The starting design is a nanobody directed at a thioesterase superfamily protein from Pseudovibrio. Its three binding loops, CDR1 to CDR3, sit across a patch where the target's N-terminal and C-terminal segments meet.

Target sequence: MAVSKSDLEKYASVTTDKLRYCDADSQGHVNNAVFSTFLETGRTELFIHEKLNLFTKTSGFALANLNMDFLRPVFWPGEVQIYTGISKIGGSSLELHQLVIQNNEIAASAKTTMVQIDLTTNKAKKFTDDIRQELSNYLL

Starting nanobody: QVQLQESGGGLVQAGGSLRLSCAASGNISGINSMGWYRQAPGKEREFVAGINGDRTNYADSVKGRFTISRDNAKNTVYLQMNSLKPEDTAVYYCAAFNPRKNTRYWGQGTQVTVSS

Modelled complex:
């Protein structure tokens, strides 16, 4: 999906992650496995910070699927920006669209599926109508 | 600095129709959704209809009677209100949401009065 600068402003969360020397090979190319850590940082900023009130004493989220396209290498030294937005709301799941950006260029694009879990049963938990309505405010 | 201007309110007989418009201007690049809320005298403001991209959602009390639509080129949303009832009488407010700033913007409101 092509994403314009104005479209980036619609993502509910953007955060910056500073690259570590140990994240890269001898050529400064950041290892692909580290990209999943960038995406986790983005999801954490969206869900744990006070922007979305999704966690309760009986509700949590589990990562069910991650599909990532590696579009450009990321180079140390420097930083990346991680954009995270909600692209689809299911019965008990959220599909997120996440971007890893370095130097104003998209380095990775991912579809991330999170499932709400009832922490007392460890089974999927449907969103209530009120929560679905709140989540819809954050749709891309 | 998002500005919302409603129009199209007025007086209509029960069973009639009205079409509300809301034009958005200013720094709208971060707005992902727009919608309509209403507030009857002595009641809390309540959600009526919302639109984000091609997705729409409605309060149960208006489903099948109201239709929300958007003209993206004009940054304008419309609320087509059909089969109006006296209980639809309220001030209708346009709203827009910026998820990055976690901020909802409101118009000034337009009165809709449905007489029996």
């Amino acid at each position: 999906m092509a994403v314009s600068k104005s479209d980036l402003e619609k993502y509910a969360s953007v955060t910056t992650d500073k690259l570590r020397y140990c994240d890269a090979d001898s050529q400064g190319h950041v290892n692909n496995a580290v990209f999943s850590t960038f995406l986790e940082t983005g999801r954490t900023e969206l869900f744990i910070h006070e922007k979305l009130n999704l966690f309760t004493k009986t509700s949590g989220f589990a990562l069910a699927n991650l599909n990532m396209d590696f579009l450009r290498p990321v180079f140390w030294p420097g930083e990346v920006q991680i954009y995270t937005g909600i692209s689809k709301i299911g019965g008990s799941s959220l599909e997120l669209h996440q971007l890893v950006i370095q130097n104003n260029e998209i380095a990775a694009s991912a579809k991330t599926t999170m499932v709400q879990i009832d922490l007392t049963t460890n089974k999927a938990k449907k969103f209530t109508d009120d929560i679905r309505q709140e989540l819809s405010n954050y749709l891309l | 600095q998002v500005q919302l201007q409603e129009s199209g309110g007025g007086l209509v007989q029960a069973g009639g129709s009205l079409r509300l418009s809301c034009a958005a201007s200013g720094n709208i690049s971060g707005i992902n959704s727009m919608g309509w809320y209403r507030q009857a005298p002595g009641k809390e403001r309540e959600f009526v209809a919302g639109i984000n991209g091609d997705r729409t959602n409605y309060a149960d009390s208006v489903k099948g009677r109201f239709t929300i639509s958007r003209d993206n080129a004009k940054n304008t949303v419309y609320l087509q209100m059909n089969s109006l009832k006296p209980e639809d009488t309220a001030v209708y407010y346009c709203a827009a949401f910026n998820p990055r700033k976690n901020t909802r913007y409101w118009g000034q409101g337009t009165q809709v009065t449905v007489s029996s």

Residues are numbered sequentially along each chain, without an antibody numbering scheme. In CDR3, F97, P99 and N102 gather around target Y138, R104 hydrogen-bonds to target N137, and R100 reaches the backbone of target L8 and Y11. From CDR1, S29 bonds to target E9, while N32 joins N52 and R55 of CDR2 around target L139. Every structure described here, and every gain, loss or lack of change in stability, is computed rather than measured.

Binder N57, in CDR2, makes no lasting contact with the target. What does N57S do to the complex?

Prediction: The substitution is predicted to stabilize the complex, and this mutant becomes the running best. The smaller serine has no regular partner on the target either, so the contacts do not explain the gain.

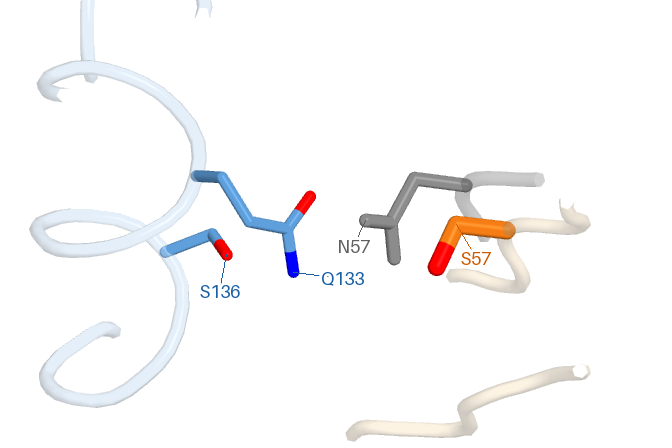
N57S is shown with target Q133 and S136, with the old side chain in gray, the new one in orange and target residues in blue. Dashes in these pictures mark polar contacts in a single prediction; the text follows the consensus of the predictions, so the two can differ.

The amide of binder N102, in CDR3, hydrogen-bonds to target Y138. How does N102L compare with the running best?

Prediction: Leucine is predicted to destabilize the complex greatly, so asparagine stays. No reliable bound arrangement emerges. Leucine is similar in size but has no polar group, which suggests that the hydrogen bond to the tyrosine matters.

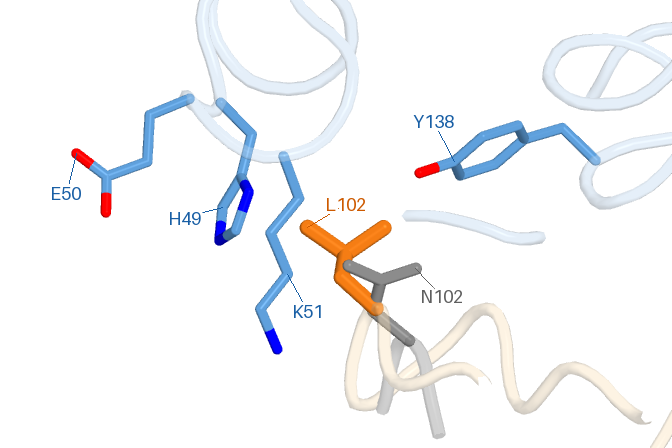
N102L is shown with target H49, E50, K51 and Y138.

What if the same asparagine, with its bond to target Y138, is replaced through N102H?

Prediction: This mutant is predicted to stabilize the complex and takes over as the running best. H102 keeps the hydrogen bond and lies against target H49, K51 and Y138, while binder P99 gains contact with target K10. The imidazole ring probably helps by adding a flat packing surface while still offering nitrogens for hydrogen bonding.

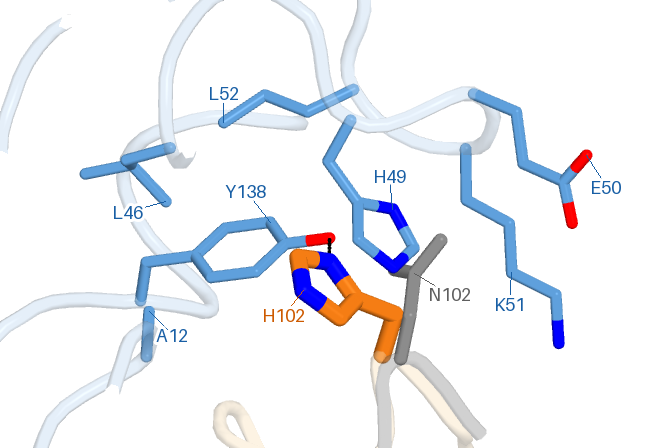
N102H is shown among target residues including H49, K51 and Y138.

Binder G30 in CDR1 grazes target E9 and K10, N52 in CDR2 bonds to the backbone of target L139, and T103 in CDR3 has no consistent partner. What follows from combining G30E, N52L and T103D?

Prediction: A large destabilization is predicted, with no dependable placement of the nanobody, and the mutant is set aside. Leucine cannot make the side-chain bond of N52, and a glutamate near target E9 may be repelled, but the three effects cannot be separated.

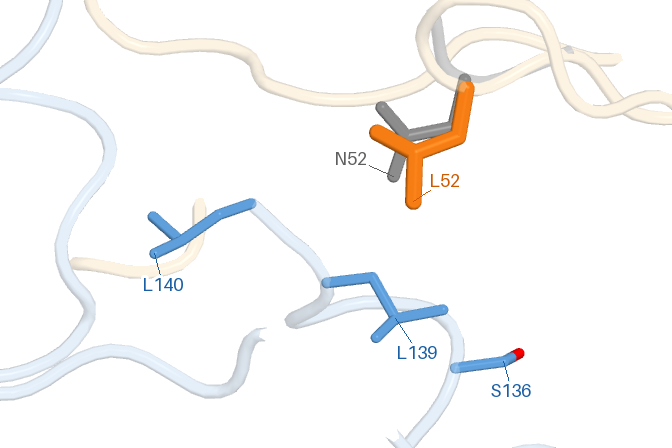
N52L is overlaid on the earlier design's pose, with target S136, L139 and L140.

The ring of binder F97, in CDR3, rests against N137 and Y138 in the target's C-terminal helix. What is the effect of F97L?

Prediction: The complex is predicted to be far less stable, so F97 is retained. The mutant's binding geometry is uncertain. Since leucine is also hydrophobic, the site probably depends on the breadth and shape of the aromatic ring.

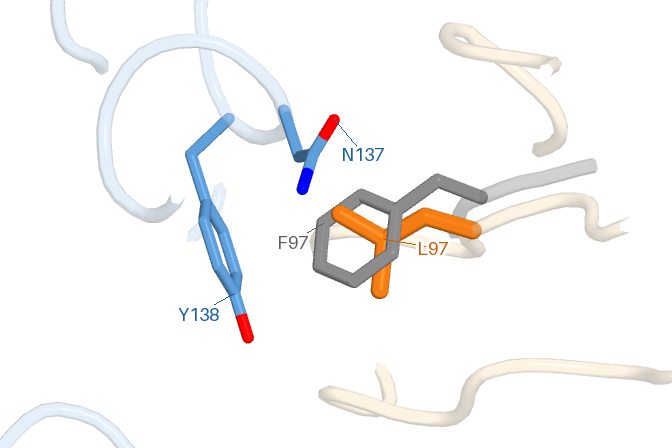
F97L is shown with target N137 and Y138.

Binder P99, in CDR3, touches target K10, A12 and Y138. How does P99A fare?

Prediction: Alanine is predicted to stabilize the complex and joins the running best. It still touches A12 and Y138, though no longer K10. Binder N32 now lies against target K10 and bonds to its backbone instead of that of N137, and binder S33 replaces R104 as a hydrogen-bond partner of target N137. Removing the rigid proline ring may let the neighboring loops settle more favorably.

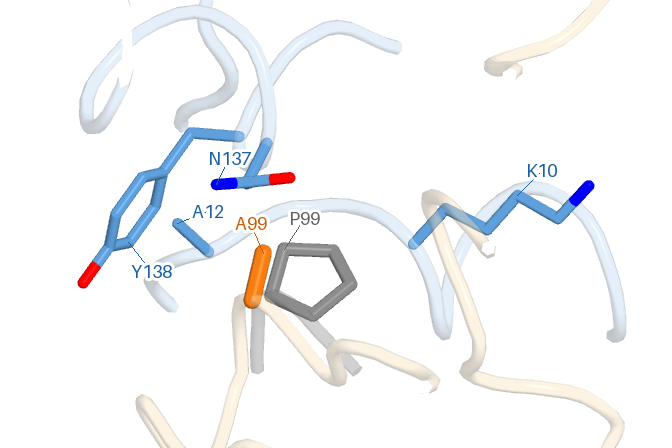
P99A is shown with target K10, A12, N137 and Y138.

Binder R100, in CDR3, hydrogen-bonds to the backbone of target L8 and Y11 and lies along E9 and V14. What happens with R100L?

Prediction: It is predicted to destabilize the complex severely and is not kept. L100 touches target S13 and V14 and makes a main-chain hydrogen bond with the backbone of Y11, while binder A99 loses contact with target A12. Nonpolar packing apparently cannot replace the bonds that arginine can donate to backbone carbonyls near the end of a helix.

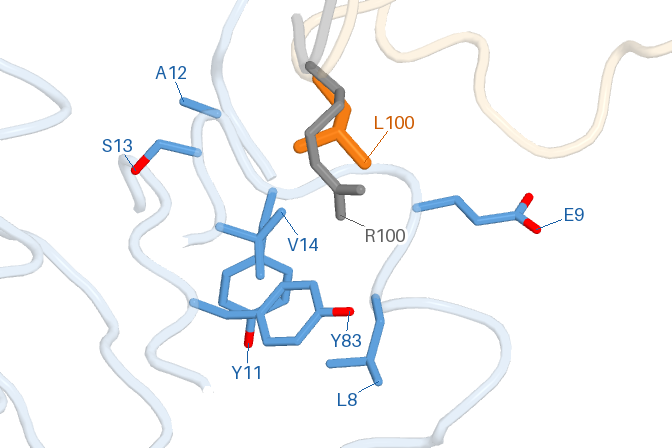
R100L is shown with target residues including L8, Y11, S13 and V14.

How does R100Y, which puts an aromatic side chain in place of that arginine and its bonds to target L8 and Y11, affect the complex?

Prediction: Strong destabilization is predicted here too, and R100 remains. The nanobody cannot be placed with confidence. A single hydroxyl on a rigid ring is probably a poor match for the flexible reach, charge and multiple donors of arginine.

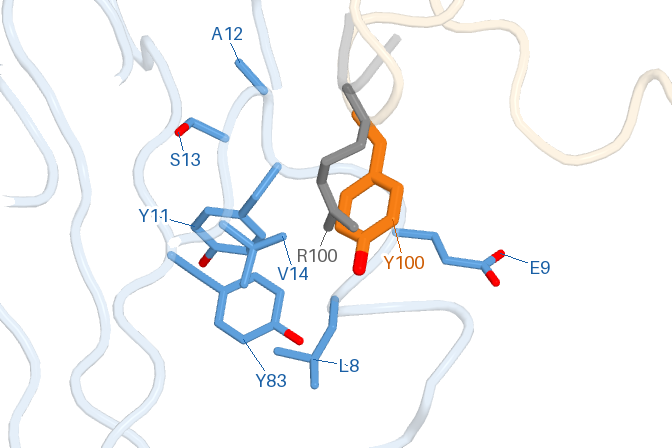
R100Y is shown with target residues including L8, E9, Y11 and V14.

In the binder's CDR1, G30 brushes target E9, I31 brushes target K10, and S33 hydrogen-bonds to target N137. What do G30T, I31V and S33M do together?

Prediction: Predicted stability is essentially unchanged, and the running best stands. T30 rests on target E9, V31 remains at the fringe of K10, and M33 lies against S136 and N137 without the serine's hydrogen bond. Binder N52 also loses a bond to the backbone of target S136. Added packing may roughly offset the lost polar contacts.

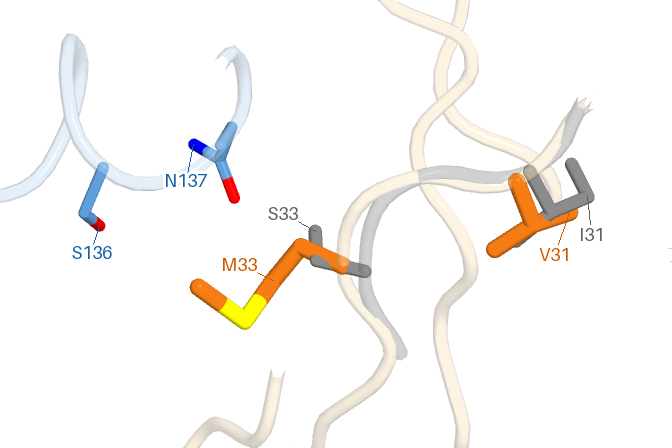
S33M and I31V are shown with target S136 and N137.

Binder G53 in CDR2 and N98 in CDR3 have no persistent target contacts, while R104 in CDR3 now forms a salt bridge with target E134. What is the result of G53S, N98R and R104K?

Prediction: Together they are predicted to stabilize the complex, and all three are carried forward. K104 preserves the salt bridge, S53 and R98 find no regular partners, and binder R100 loses its packing against target E9. These contacts offer no clear reason for the gain, and no single substitution can be credited.

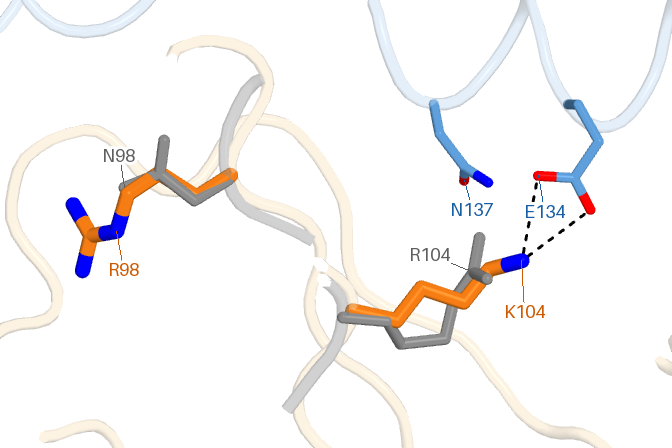
R104K and N98R are shown with target E134 and N137.

The methyl group of binder A99 sits against target A12 and Y138. What does A99R do at this CDR3 position?

Prediction: Arginine is predicted to destabilize the complex sharply, leaving no well-defined binding mode, so alanine stays. A long, charged side chain probably does not fit a space that accommodates compact alanine or proline.

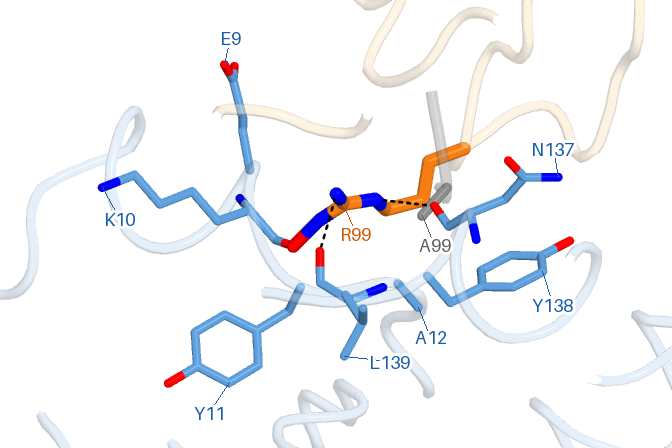
A99R is shown with target residues including K10, A12 and Y138.

Binder S33, in CDR1, hydrogen-bonds to target N137. How does the complex respond to S33P?

Prediction: A large loss of stability is predicted, and the mutant is dropped. P33 touches N137 without bonding to it. The binder also loses the bond from N32 to the target K10 backbone, the contact of framework F47 with target Q133, and the salt bridge from K104 to target E134. Because the mutant containing M33 tolerates losing the serine's bond, proline's backbone constraint is the likelier cause.

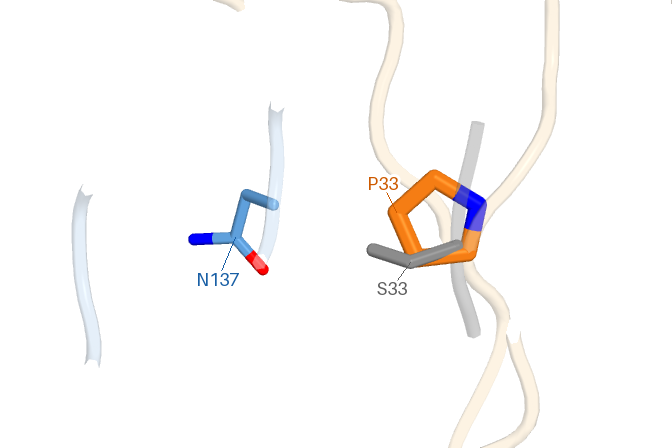
S33P is shown with target N137.

Binder N52, in CDR2, both touches target L139 and hydrogen-bonds to its backbone. What comes of N52D?

Prediction: This substitution is predicted to destabilize the complex greatly, so N52 is kept. D52 still touches L139 but loses the hydrogen bond. Binder S53 gains a bond to the backbone of target L140, while the K104 salt bridge disappears. Aspartate has nearly the shape of asparagine but lacks its NH2 donor, and its charge is probably unwelcome near backbone carbonyls.

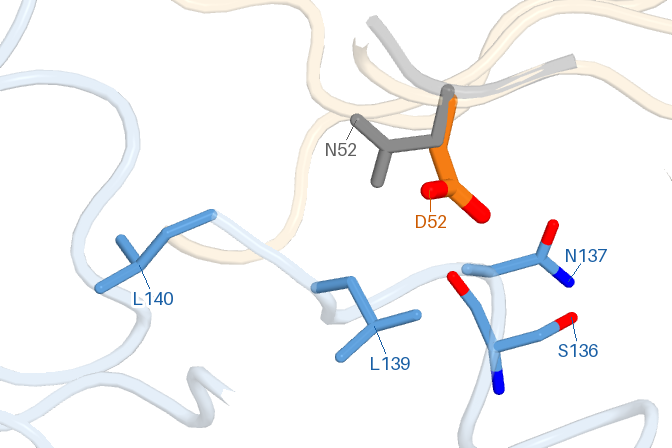
N52D is shown with target S136, N137, L139 and L140.

Binder G30, in CDR1, makes only glancing contact with target S6, E9 and K10. What is expected of G30R?

Prediction: The mutant is predicted to destabilize the complex and is not adopted. R30 lies against target E9 and forms a salt bridge with it. Binder R100 also pairs with E9, but binder S29 loses its hydrogen bond to that residue. The new charge pairs may not repay the lost bond and the cost of ordering a long side chain.

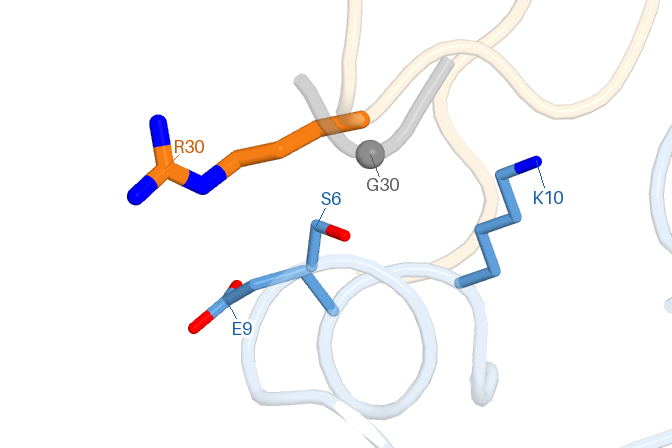
G30R is shown with target S6, E9 and K10.

Binder N32 in CDR1 touches target K10 and bonds to the backbone of K10 and L139. In CDR3, H102 bonds to target Y138 and the backbone of E50 and K51 while resting against K51 and Y138, and K104 pairs with target E134. How do N32D, H102P and K104R fare in combination?

Prediction: The complex is predicted to be much less stable, with no trustworthy bound structure, and none of the three is kept. D32 and P102 both remove side-chain donors and are plausible causes, whereas arginine at 104 pairs with E134 in an earlier design. Their individual effects remain unresolved.

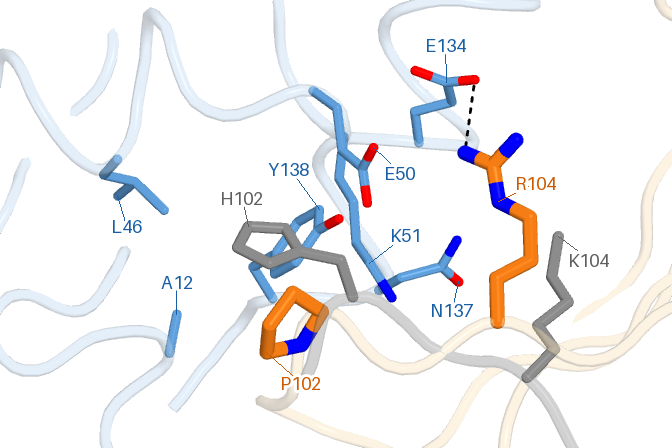
H102P and K104R are shown with target residues including E50, K51, E134 and Y138.

Binder N32 links the target's two end segments through the backbone of K10 and L139. What happens when N32Q lengthens this side chain by one carbon?

Prediction: Glutamine is predicted to destabilize the complex, and the running best is unchanged. Q32 keeps both bonds and touches target K10, Y138 and L139. Binder R100 regains contact with target E9, but binder N52 no longer packs against L139. The longer amide may crowd its neighbor, outweighing its own added contacts.

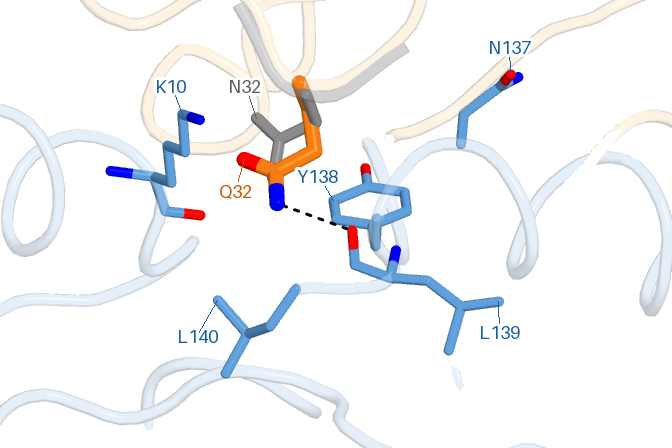
N32Q is shown with target residues including K10, Y138 and L139.

Binder S29 in CDR1 bonds to target E9, R55 in CDR2 lies against target L139 and bonds to the L140 backbone, and A99 in CDR3 touches target A12 and Y138. What do S29A, R55K and A99Y do together?

Prediction: They are predicted to destabilize the complex strongly and are discarded. No convincing bound arrangement is found. A bulky tyrosine at 99 may be hard to accommodate, as arginine seems to be, although losing the S29 hydroxyl or the R55 guanidinium could also contribute.

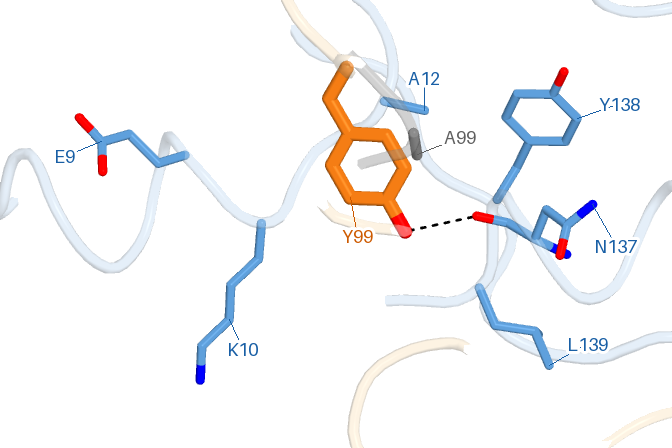
A99Y is shown with target residues including K10, A12 and Y138.

The best design overall carries G53S, N57S, N98R, P99A, N102H and R104K. It is predicted to form a far more stable complex than the starting nanobody, and its interface is modelled with confidence.

Final nanobody: QVQLQESGGGLVQAGGSLRLSCAASGNISGINSMGWYRQAPGKEREFVAGINSDRTSYADSVKGRFTISRDNAKNTVYLQMNSLKPEDTAVYYCAAFRARKHTKYWGQGTQVTVSS

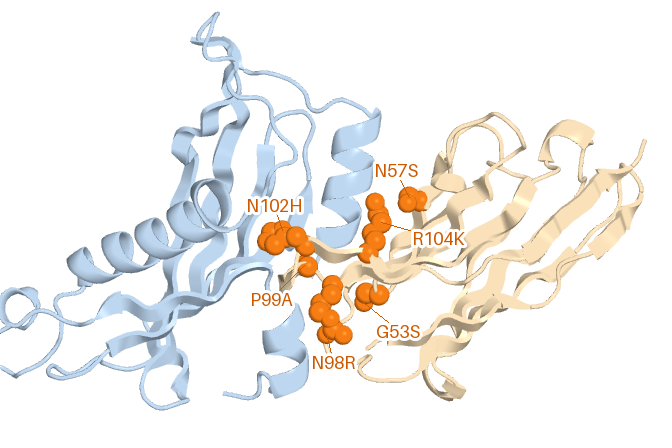
The whole final complex is shown with the target in pale blue, the binder in pale orange and the side chains that differ from the start as orange spheres.

The predictions favor a binder that surrounds target Y138 with an aromatic ring at position 97, a small side chain at 99 and a histidine at 102 that can both pack and hydrogen-bond. They also favor donors matched to the target's exposed backbone: arginine at 100 for L8 and Y11, asparagine at 32 for K10 and L139, and asparagine at 52 for L139. Around this core, binder S29 and S33 bond to target E9 and N137, binder F47 and R55 rest against target Q133 and L139, and a positive side chain at 104 pairs with target E134.

The predictions disfavor leucine at 97, 100 or 102, tyrosine at 100, arginine at 30 or 99, proline at 33, an acid at 52 and a longer amide at 32. On this surface, side-chain fit and well-placed hydrogen bonds appear to matter more than simply adding contacts.